Tuning a nanobody against a PepSY domain-containing protein

The target is a PepSY domain-containing protein, or possibly one domain of it.

Target sequence: MKTLTTLLAALTMVMATCVTQARGIDPQEVLRLSDAGTLQTSERLDAKALSKHPGASIIGTQLKNIYGRYVYNVELRDAQDIEWVLELDAATGQVYRNHQDN

Its site combines a helical stretch, neighboring loops and strand residues. The binder is a 121-residue nanobody, which meets the site with framework residues and its three variable loops, CDR1 to CDR3.

Starting nanobody: QVQLQESGGGLVQAGGSLRLSCAASGRTFSIAAMGWFRQAPGKEREFVAAINTNDGSTNYADSVKGRFTISRDNAKNTVYLQMNSLKPEDTAVYYCAALSITGGGSFSTYWGQGTQVTVSS

Structure prediction before any mutation:
Amino acid sequence: MKTLTTLLAALTMVMATCVTQARGIDPQEVLRLSDAGTLQTSERLDAKALSKHPGASIIGTQLKNIYGRYVYNVELRDAQDIEWVLELDAATGQVYRNHQDN
Amino acid sequence: QVQLQESGGGLVQAGGSLRLSCAASGRTFSIAAMGWFRQAPGKEREFVAAINTNDGSTNYADSVKGRFTISRDNAKNTVYLQMNSLKPEDTAVYYCAALSITGGGSFSTYWGQGTQVTVSS
């Protein structure tokens, strides 16, 4: 039993312990899903995020596992020094969130 | 970038053993997992084994559990695949792979060139 896999696989009734595991990723699973083509590359996800704010640059990224779904967070800063937070589905590239942070 | 170099492939009789090595070089600080995949002629590449470089946890494909062991030398950024009780159906090109995660979330996969393992009956 491996902590990352077991905690992520306990998706049905995740109560107090889900907080620490919801932020963690299972790198072996990411490696397998990337090989299978199930996850998009960071390059494609970055390009999708940047397409929403032309002229912006990426100032931070984070891959998260939220109850068995991989979400790719991107922080952008545009030419007007406005910061944007995007959340993308790491498998499909669908944008879940796109809002100003400052 | 990360480069991966495999070694240890070859020809072995069924029931025998072989040990594969994969050395990582370059920007290895960000490697979060390493693993082995294999591809037999006419088949899709399949997962064999992987190891988490931080906590050392492992997982295996069902077809190799109990026969193969993945391990890592943390000081050398090298992973090993000990293959025991080899069967002809283990014949394949074995690829080392690494997952790099940088900046908290940017991730990339790197692949070795592959090493041939042939198990004769």

Every structure and binding verdict here comes from computation, not experiment. Numbering runs sequentially along each chain rather than following an antibody scheme. Each trial mutates the current lead, the best design so far, and residues are the nanobody's unless assigned to the target.

Trial 1. After Thr109 to Ile in CDR3, how well does this nanobody bind? Prediction: probably less well than before. Threonine only grazes the target's Leu31 and Ser34, whereas isoleucine packs against both. Elsewhere, Ala33 and Ser57 lose contact with the target's Gln28, although Asn52 gains a hydrogen bond to it. Added packing does not guarantee a better interface.

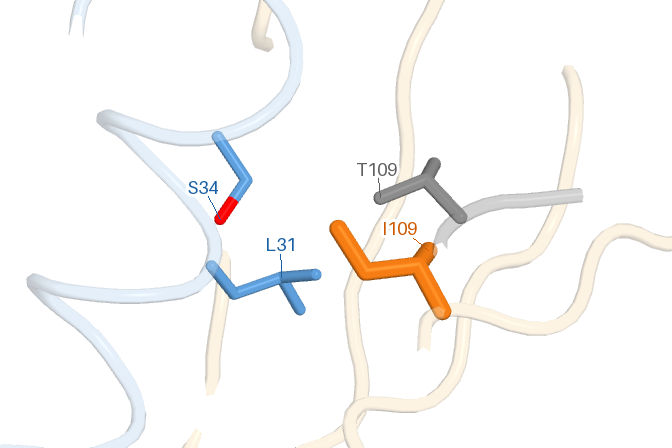
Thr109 to Ile beside target Leu31 and Ser34, with the old side chain gray, the new one orange and target residues blue. In every panel, a dashed line is a polar contact in that particular model; the text counts only contacts that most of the models share.

Trial 2. What affinity change is expected for Ala32 to Val in CDR1? Prediction: a decrease. Alanine rests on the target's Pro27, but valine finds no stable partner. The pose shifts and Ala33 leaves the target's Gln28, suggesting little room for a branched side chain.

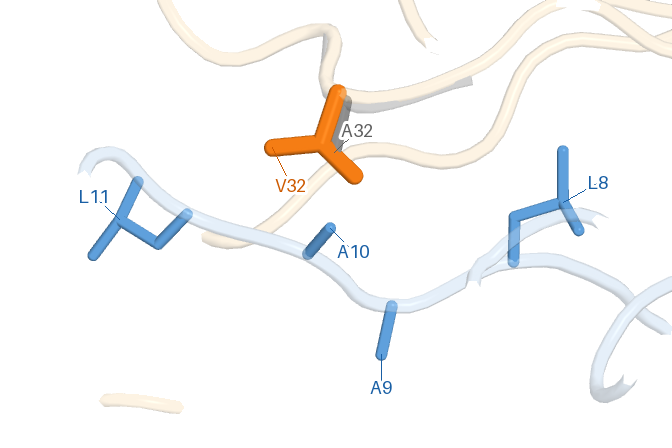
Ala32 to Val with target Leu8 through Leu11, the old binder overlaid on the new pose.

Trial 3. Should we expect Ser106 to Thr with Phe107 to Pro, both in CDR3, to boost binding? Prediction: no, expect a steep decline. No reliable pose emerges. In the current lead, these residues' backbones hydrogen-bond to the target's Thr61 and Ser42 respectively, and the phenylalanine nestles among target Ser42, Leu45, Leu63 and Tyr72. Proline lacks both an aromatic ring and a backbone NH, making it the likelier cause.

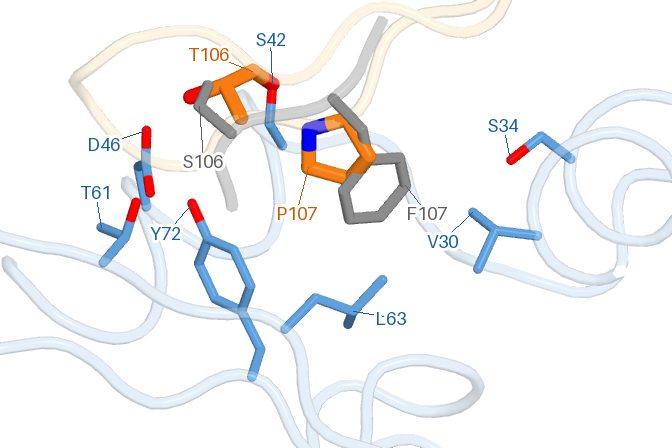
Ser106 to Thr and Phe107 to Pro near target Ser42, Thr61, Leu63 and Tyr72.

Trial 4. Does Asn52 to Gln in CDR2, with Gly105 to Glu in CDR3, gain or lose affinity? Prediction: it loses heavily. Asn52 lies against the target's Gln28, and Gly105 makes a backbone-to-backbone hydrogen bond with the target's Thr61. The variant cannot be placed confidently, and either mutation could be responsible.

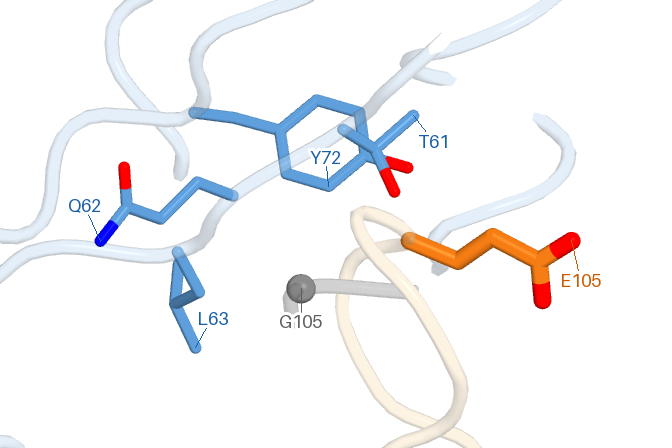
Gly105 to Glu, overlaid on the earlier pose, near target Thr61, Gln62 and Leu63.

Trial 5. Is Gly105 to Leu with Phe107 to Arg expected to keep, gain or lose binding? Prediction: a large loss is likely. No dependable pose remains. Leucine adds bulk beside the target's Thr61, while arginine puts a charge where phenylalanine occupies a largely hydrophobic pocket. Both are plausible liabilities.

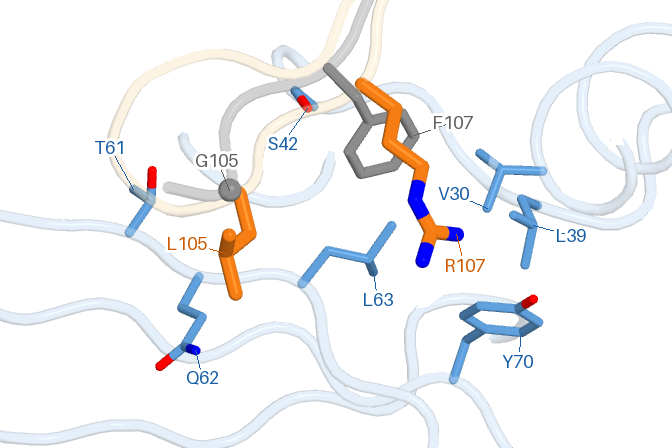
Gly105 to Leu and Phe107 to Arg, overlaid on the earlier pose, near target Ser42, Thr61 and Leu63.

Trial 6. Does Gly105 to Ala bind better or worse than the current lead? Prediction: far worse. One added methyl group leaves the model without a convincing pose. Glycine may allow a close approach to the target's Thr61, or a backbone shape that other residues adopt poorly.

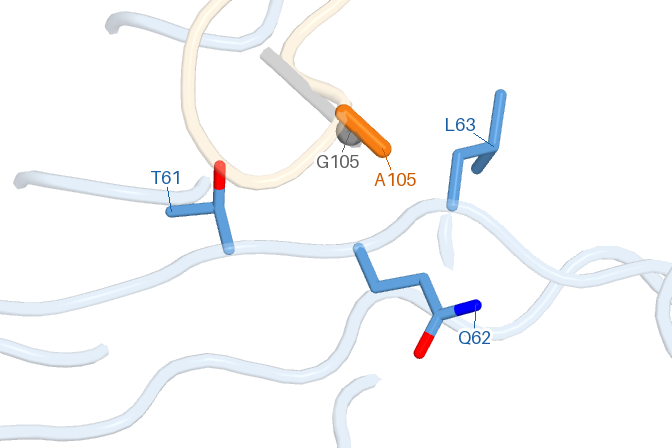
Gly105 to Ala, overlaid on the earlier pose, beside target Thr61, Gln62 and Leu63.

Trial 7. After Asp55 to Glu and Asn59 to Phe in CDR2, plus Gly105 to Glu, how well does the nanobody bind? Prediction: probably far less well. Asp55 has no lasting target contact, and Asn59 only brushes the target's Gln28. Losing the glycine could suffice to explain the uncertain pose, so we learn little about CDR2.

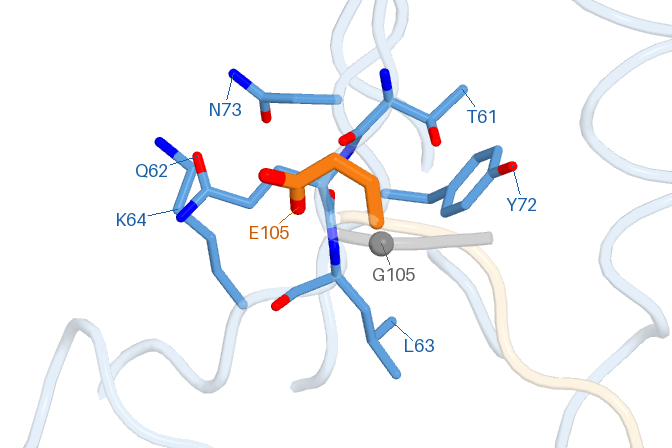
Gly105 to Glu, overlaid on the earlier pose, near target Thr61, Leu63 and Tyr72.

Trial 8. What affinity change is expected for Ile51 to Pro and Asp55 to Thr in CDR2, with Phe107 to Tyr? Prediction: an increase. Tyrosine keeps the ring against the target's Leu63 and Tyr72 and adds a hydrogen bond, presumably through its hydroxyl, to the backbone of target Gln40. Pro51 gains a backbone hydrogen bond to the target's Gln28 as Ser57 lets go, while Thr55 remains uninvolved. Gly103 and Ser106 also gain hydrogen bonds to the target's strand residues. No mutation earns sole credit, and all three enter the current lead.

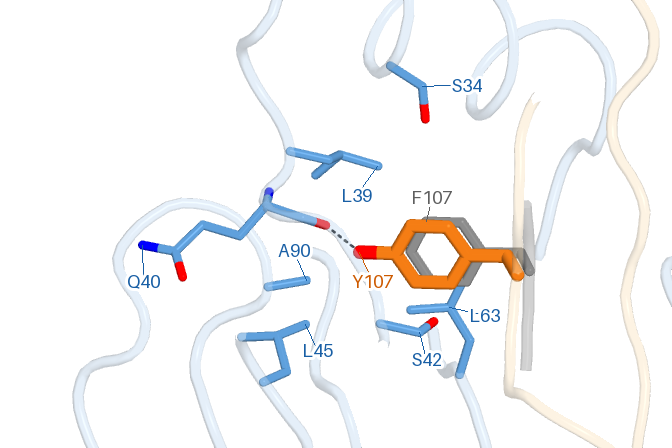
Phe107 to Tyr near target Gln40, Ser42 and Leu63, the old binder overlaid on the new pose.

Trial 9. Should we expect Asn54 to Met in CDR2, with Ser106 to Lys, to boost binding? Prediction: no, expect little change. Methionine reaches target Ile25, Asp26 and Pro27 from a previously idle position. Lysine forms a salt bridge with the target's Asp46 but gives up serine's side-chain hydrogen bonds to target Thr61 and Tyr72. Gains and losses may cancel, and neither mutation is kept.

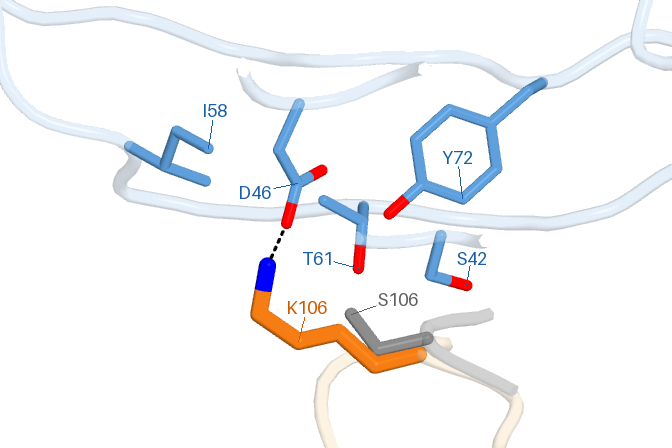
Ser106 to Lys near target Asp46, Thr61 and Tyr72.

Trial 10. Does Thr109 to Ile gain or lose affinity in the current lead? Prediction: it loses affinity. Isoleucine again turns a light touch on the target's Leu31 and Ser34 into packing. This time no other contact disappears, so the contacts do not explain the decline.

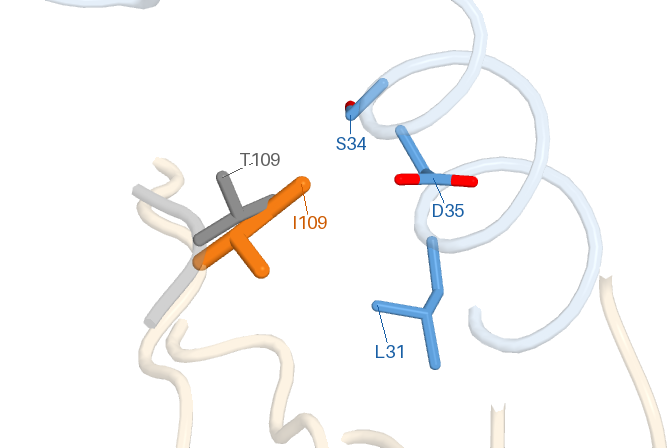
Thr109 to Ile beside target Leu31, Ser34 and Asp35.

Trial 11. Is Ala97 to Gly, at the base of CDR3, expected to keep, gain or lose binding? Prediction: likely to gain. Removing the methyl loosens this residue's contact with the target's Leu31, but framework Trp111 now packs there, perhaps using the freed space. Gly104 takes over from Gly103 in bonding to the target's Thr61, and Ser106 loses its bond to target Tyr72. Gly97 joins the current lead.

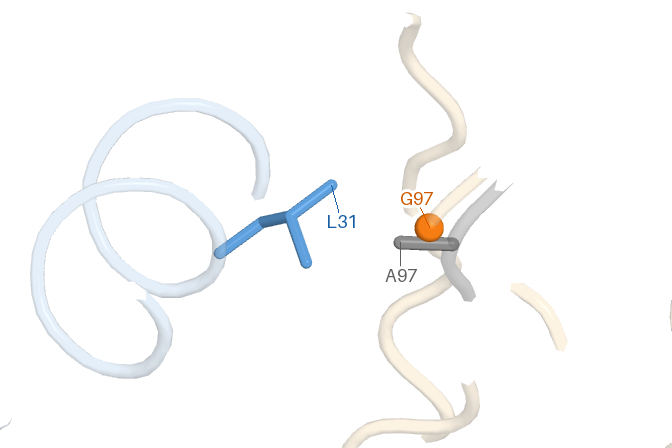
Ala97 to Gly beside target Leu31.

Trial 12. Does Ile101 to Met with Ser106 to His, both in CDR3, bind better or worse than the current lead? Prediction: better. Position 101 exchanges the target's Val19 for Ile25. Where serine now makes only glancing contacts, histidine packs on target Ser42, hydrogen-bonds to Asp46 and bonds through its backbone to Thr61; a polar ring plausibly suits this acidic edge. Gly104 switches to pairing with the backbone of target Leu63. Both mutations carry forward, their separate contributions unknown.

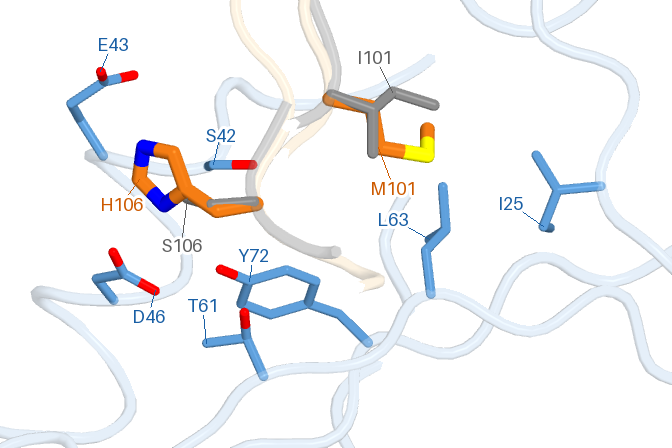
Ile101 to Met and Ser106 to His near target Ile25, Ser42, Asp46 and Thr61.

Trial 13. After Gly103 to Asp, Gly105 to Leu and Tyr107 to Val, how well does the nanobody bind? Prediction: probably much less well. No trustworthy pose appears. Two glycines skimming the target's Thr61 acquire side chains, while valine can supply neither tyrosine's ring nor its hydroxyl. Several changes may share the blame.

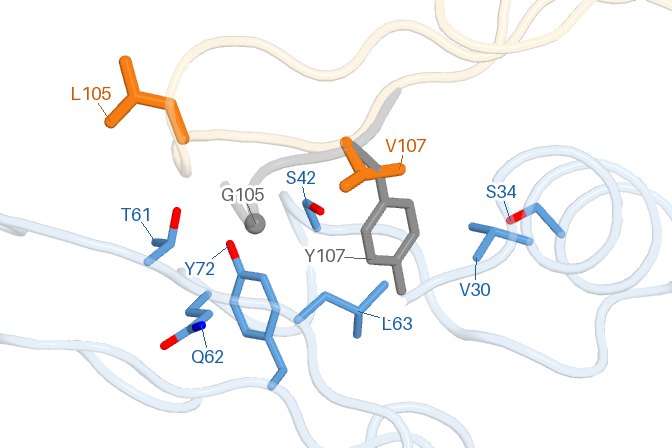
Gly105 to Leu and Tyr107 to Val, overlaid on the earlier pose, near target Ser42, Thr61 and Leu63.

Trial 14. What affinity change is expected for Asn59 to Arg, Leu99 to Gln and Tyr107 to Ile? Prediction: a large decrease, with no reliable pose. Leu99 in CDR3 covers the target's Pro27, Val30 and Leu31, a nonpolar patch that probably suits glutamine poorly. The aromatic ring at 107 goes too, and arginine adds a positive charge near target Arg32. These effects cannot be separated.

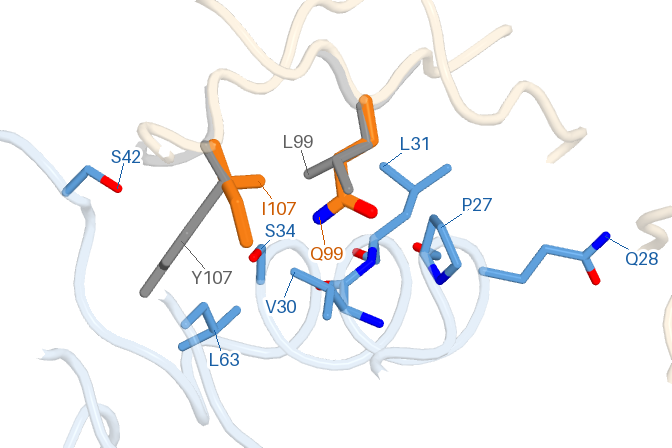
Leu99 to Gln and Tyr107 to Ile, overlaid on the earlier pose, near target Pro27, Val30, Leu31 and Leu63.

Trial 15. Should we expect Pro51 to Gln, Gly103 to Asn and Gly105 to His to boost binding? Prediction: no, expect a sharp decline. Histidine packs on the target's Gln62 and Leu63 and hydrogen-bonds to the latter's backbone, while Asn103 makes no lasting contact. However, backbone hydrogen bonds vanish from position 51 to target Gln28, Gly104 to target Leu63 and His106 to target Thr61. New bonds from Asn52 and Gly104 apparently do not compensate.

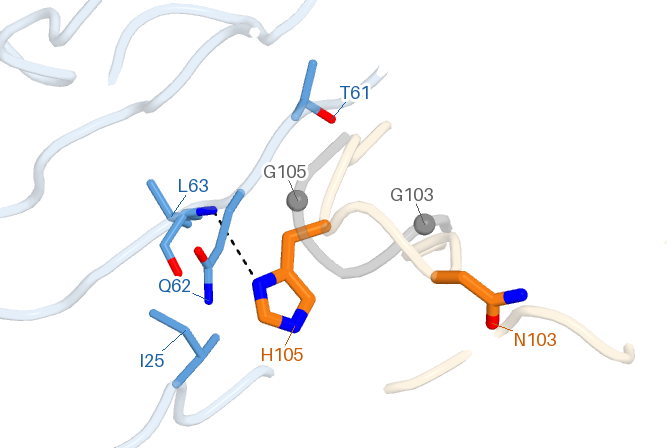
Gly103 to Asn and Gly105 to His near target Thr61, Gln62 and Leu63.

Trial 16. Does the combination of Gly97 to Met, Ala98 to Val and Gly105 to Val gain or lose affinity? Prediction: it loses a great deal. Positions 97 and 98 lightly touch the target's Leu31, so larger residues may crowd it. Replacing Gly105 could equally explain why no credible pose is found.

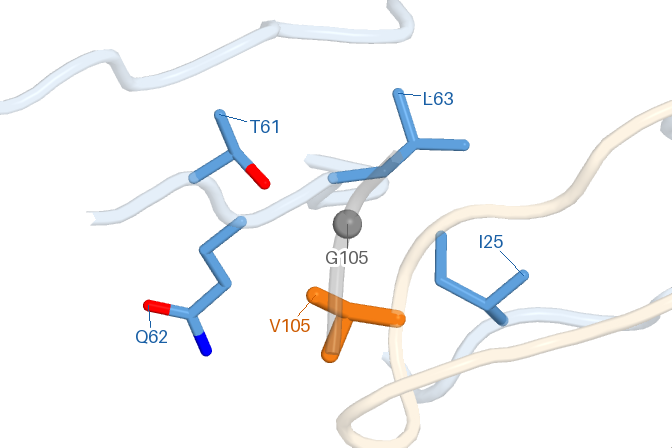
Gly105 to Val, overlaid on the earlier pose, near target Thr61, Gln62 and Leu63.

Trial 17. Is Gly105 to Asp expected to keep, gain or lose binding? Prediction: likely to lose much of it. Glycine skims the target from Thr61 through Leu63, along with Ser42 and Tyr72, whereas aspartate grazes only Thr61. Gly104 loses its backbone pairing with target Leu63, suggesting that Gly105 matters by shaping the loop.

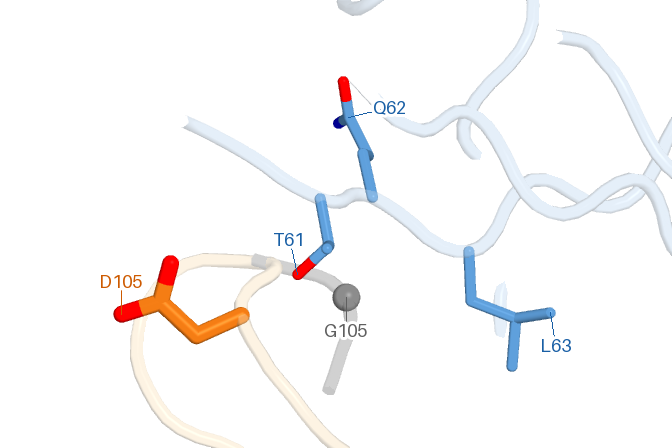
Gly105 to Asp beside target Thr61, Gln62 and Leu63.

Trial 18. Does Tyr107 to Leu bind better or worse than the current lead? Prediction: far worse, with no dependable pose. Tyrosine packs among the target's Val30, Thr41, Leu63 and Tyr72 and reaches the backbone of its Gln40. Leucine is hydrophobic but shorter and not flat, so this pocket appears to need an aromatic shape.

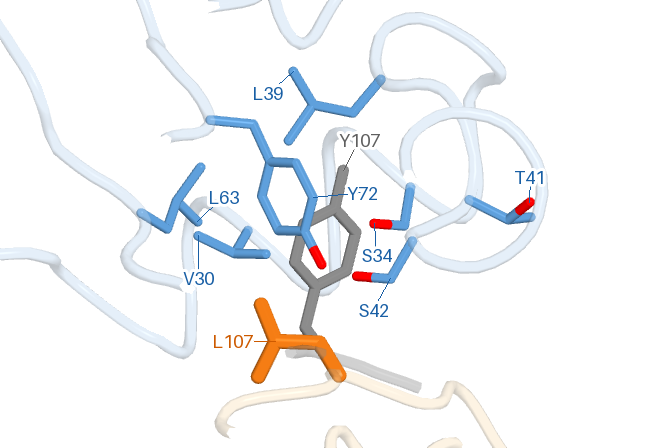
Tyr107 to Leu, overlaid on the earlier pose, near target Val30, Thr41, Leu63 and Tyr72.

The best design comes from trial 12 and carries Ile51 to Pro, Asp55 to Thr, Ala97 to Gly, Ile101 to Met, Ser106 to His and Phe107 to Tyr. It is predicted to bind far better than the start, with a confidently modelled interface.

Final nanobody: QVQLQESGGGLVQAGGSLRLSCAASGRTFSIAAMGWFRQAPGKEREFVAAPNTNTGSTNYADSVKGRFTISRDNAKNTVYLQMNSLKPEDTAVYYCGALSMTGGGHYSTYWGQGTQVTVSS

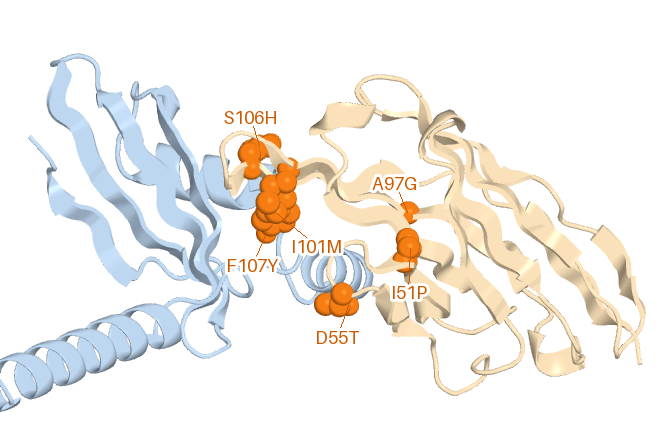
The final complex, with the target pale blue, the binder pale orange and side chains that differ from the start as orange spheres.

What does this target want? The predictions favor an aromatic residue at 107, with tyrosine reaching the backbone of target Gln40, and glycine at 105, which appears to let Gly104 and His106 bond to the target's Leu63 and Thr61. They also favor small residues at 32 and 97 beside the target's helix. His106 near target Asp46, Met101 on target Ile25 and Pro51 at target Gln28 are supported only in combinations.

The modelled interface also rests on Leu99, Phe37, Phe47 and Trp111 packing along the helix, and on a salt bridge from Arg45 to the target's Asp35, though none is tested alone. The predictions argue against any side chain at 105, a nonaromatic residue at 107, valine at 32 and isoleucine at 109, even where the replacement adds contacts.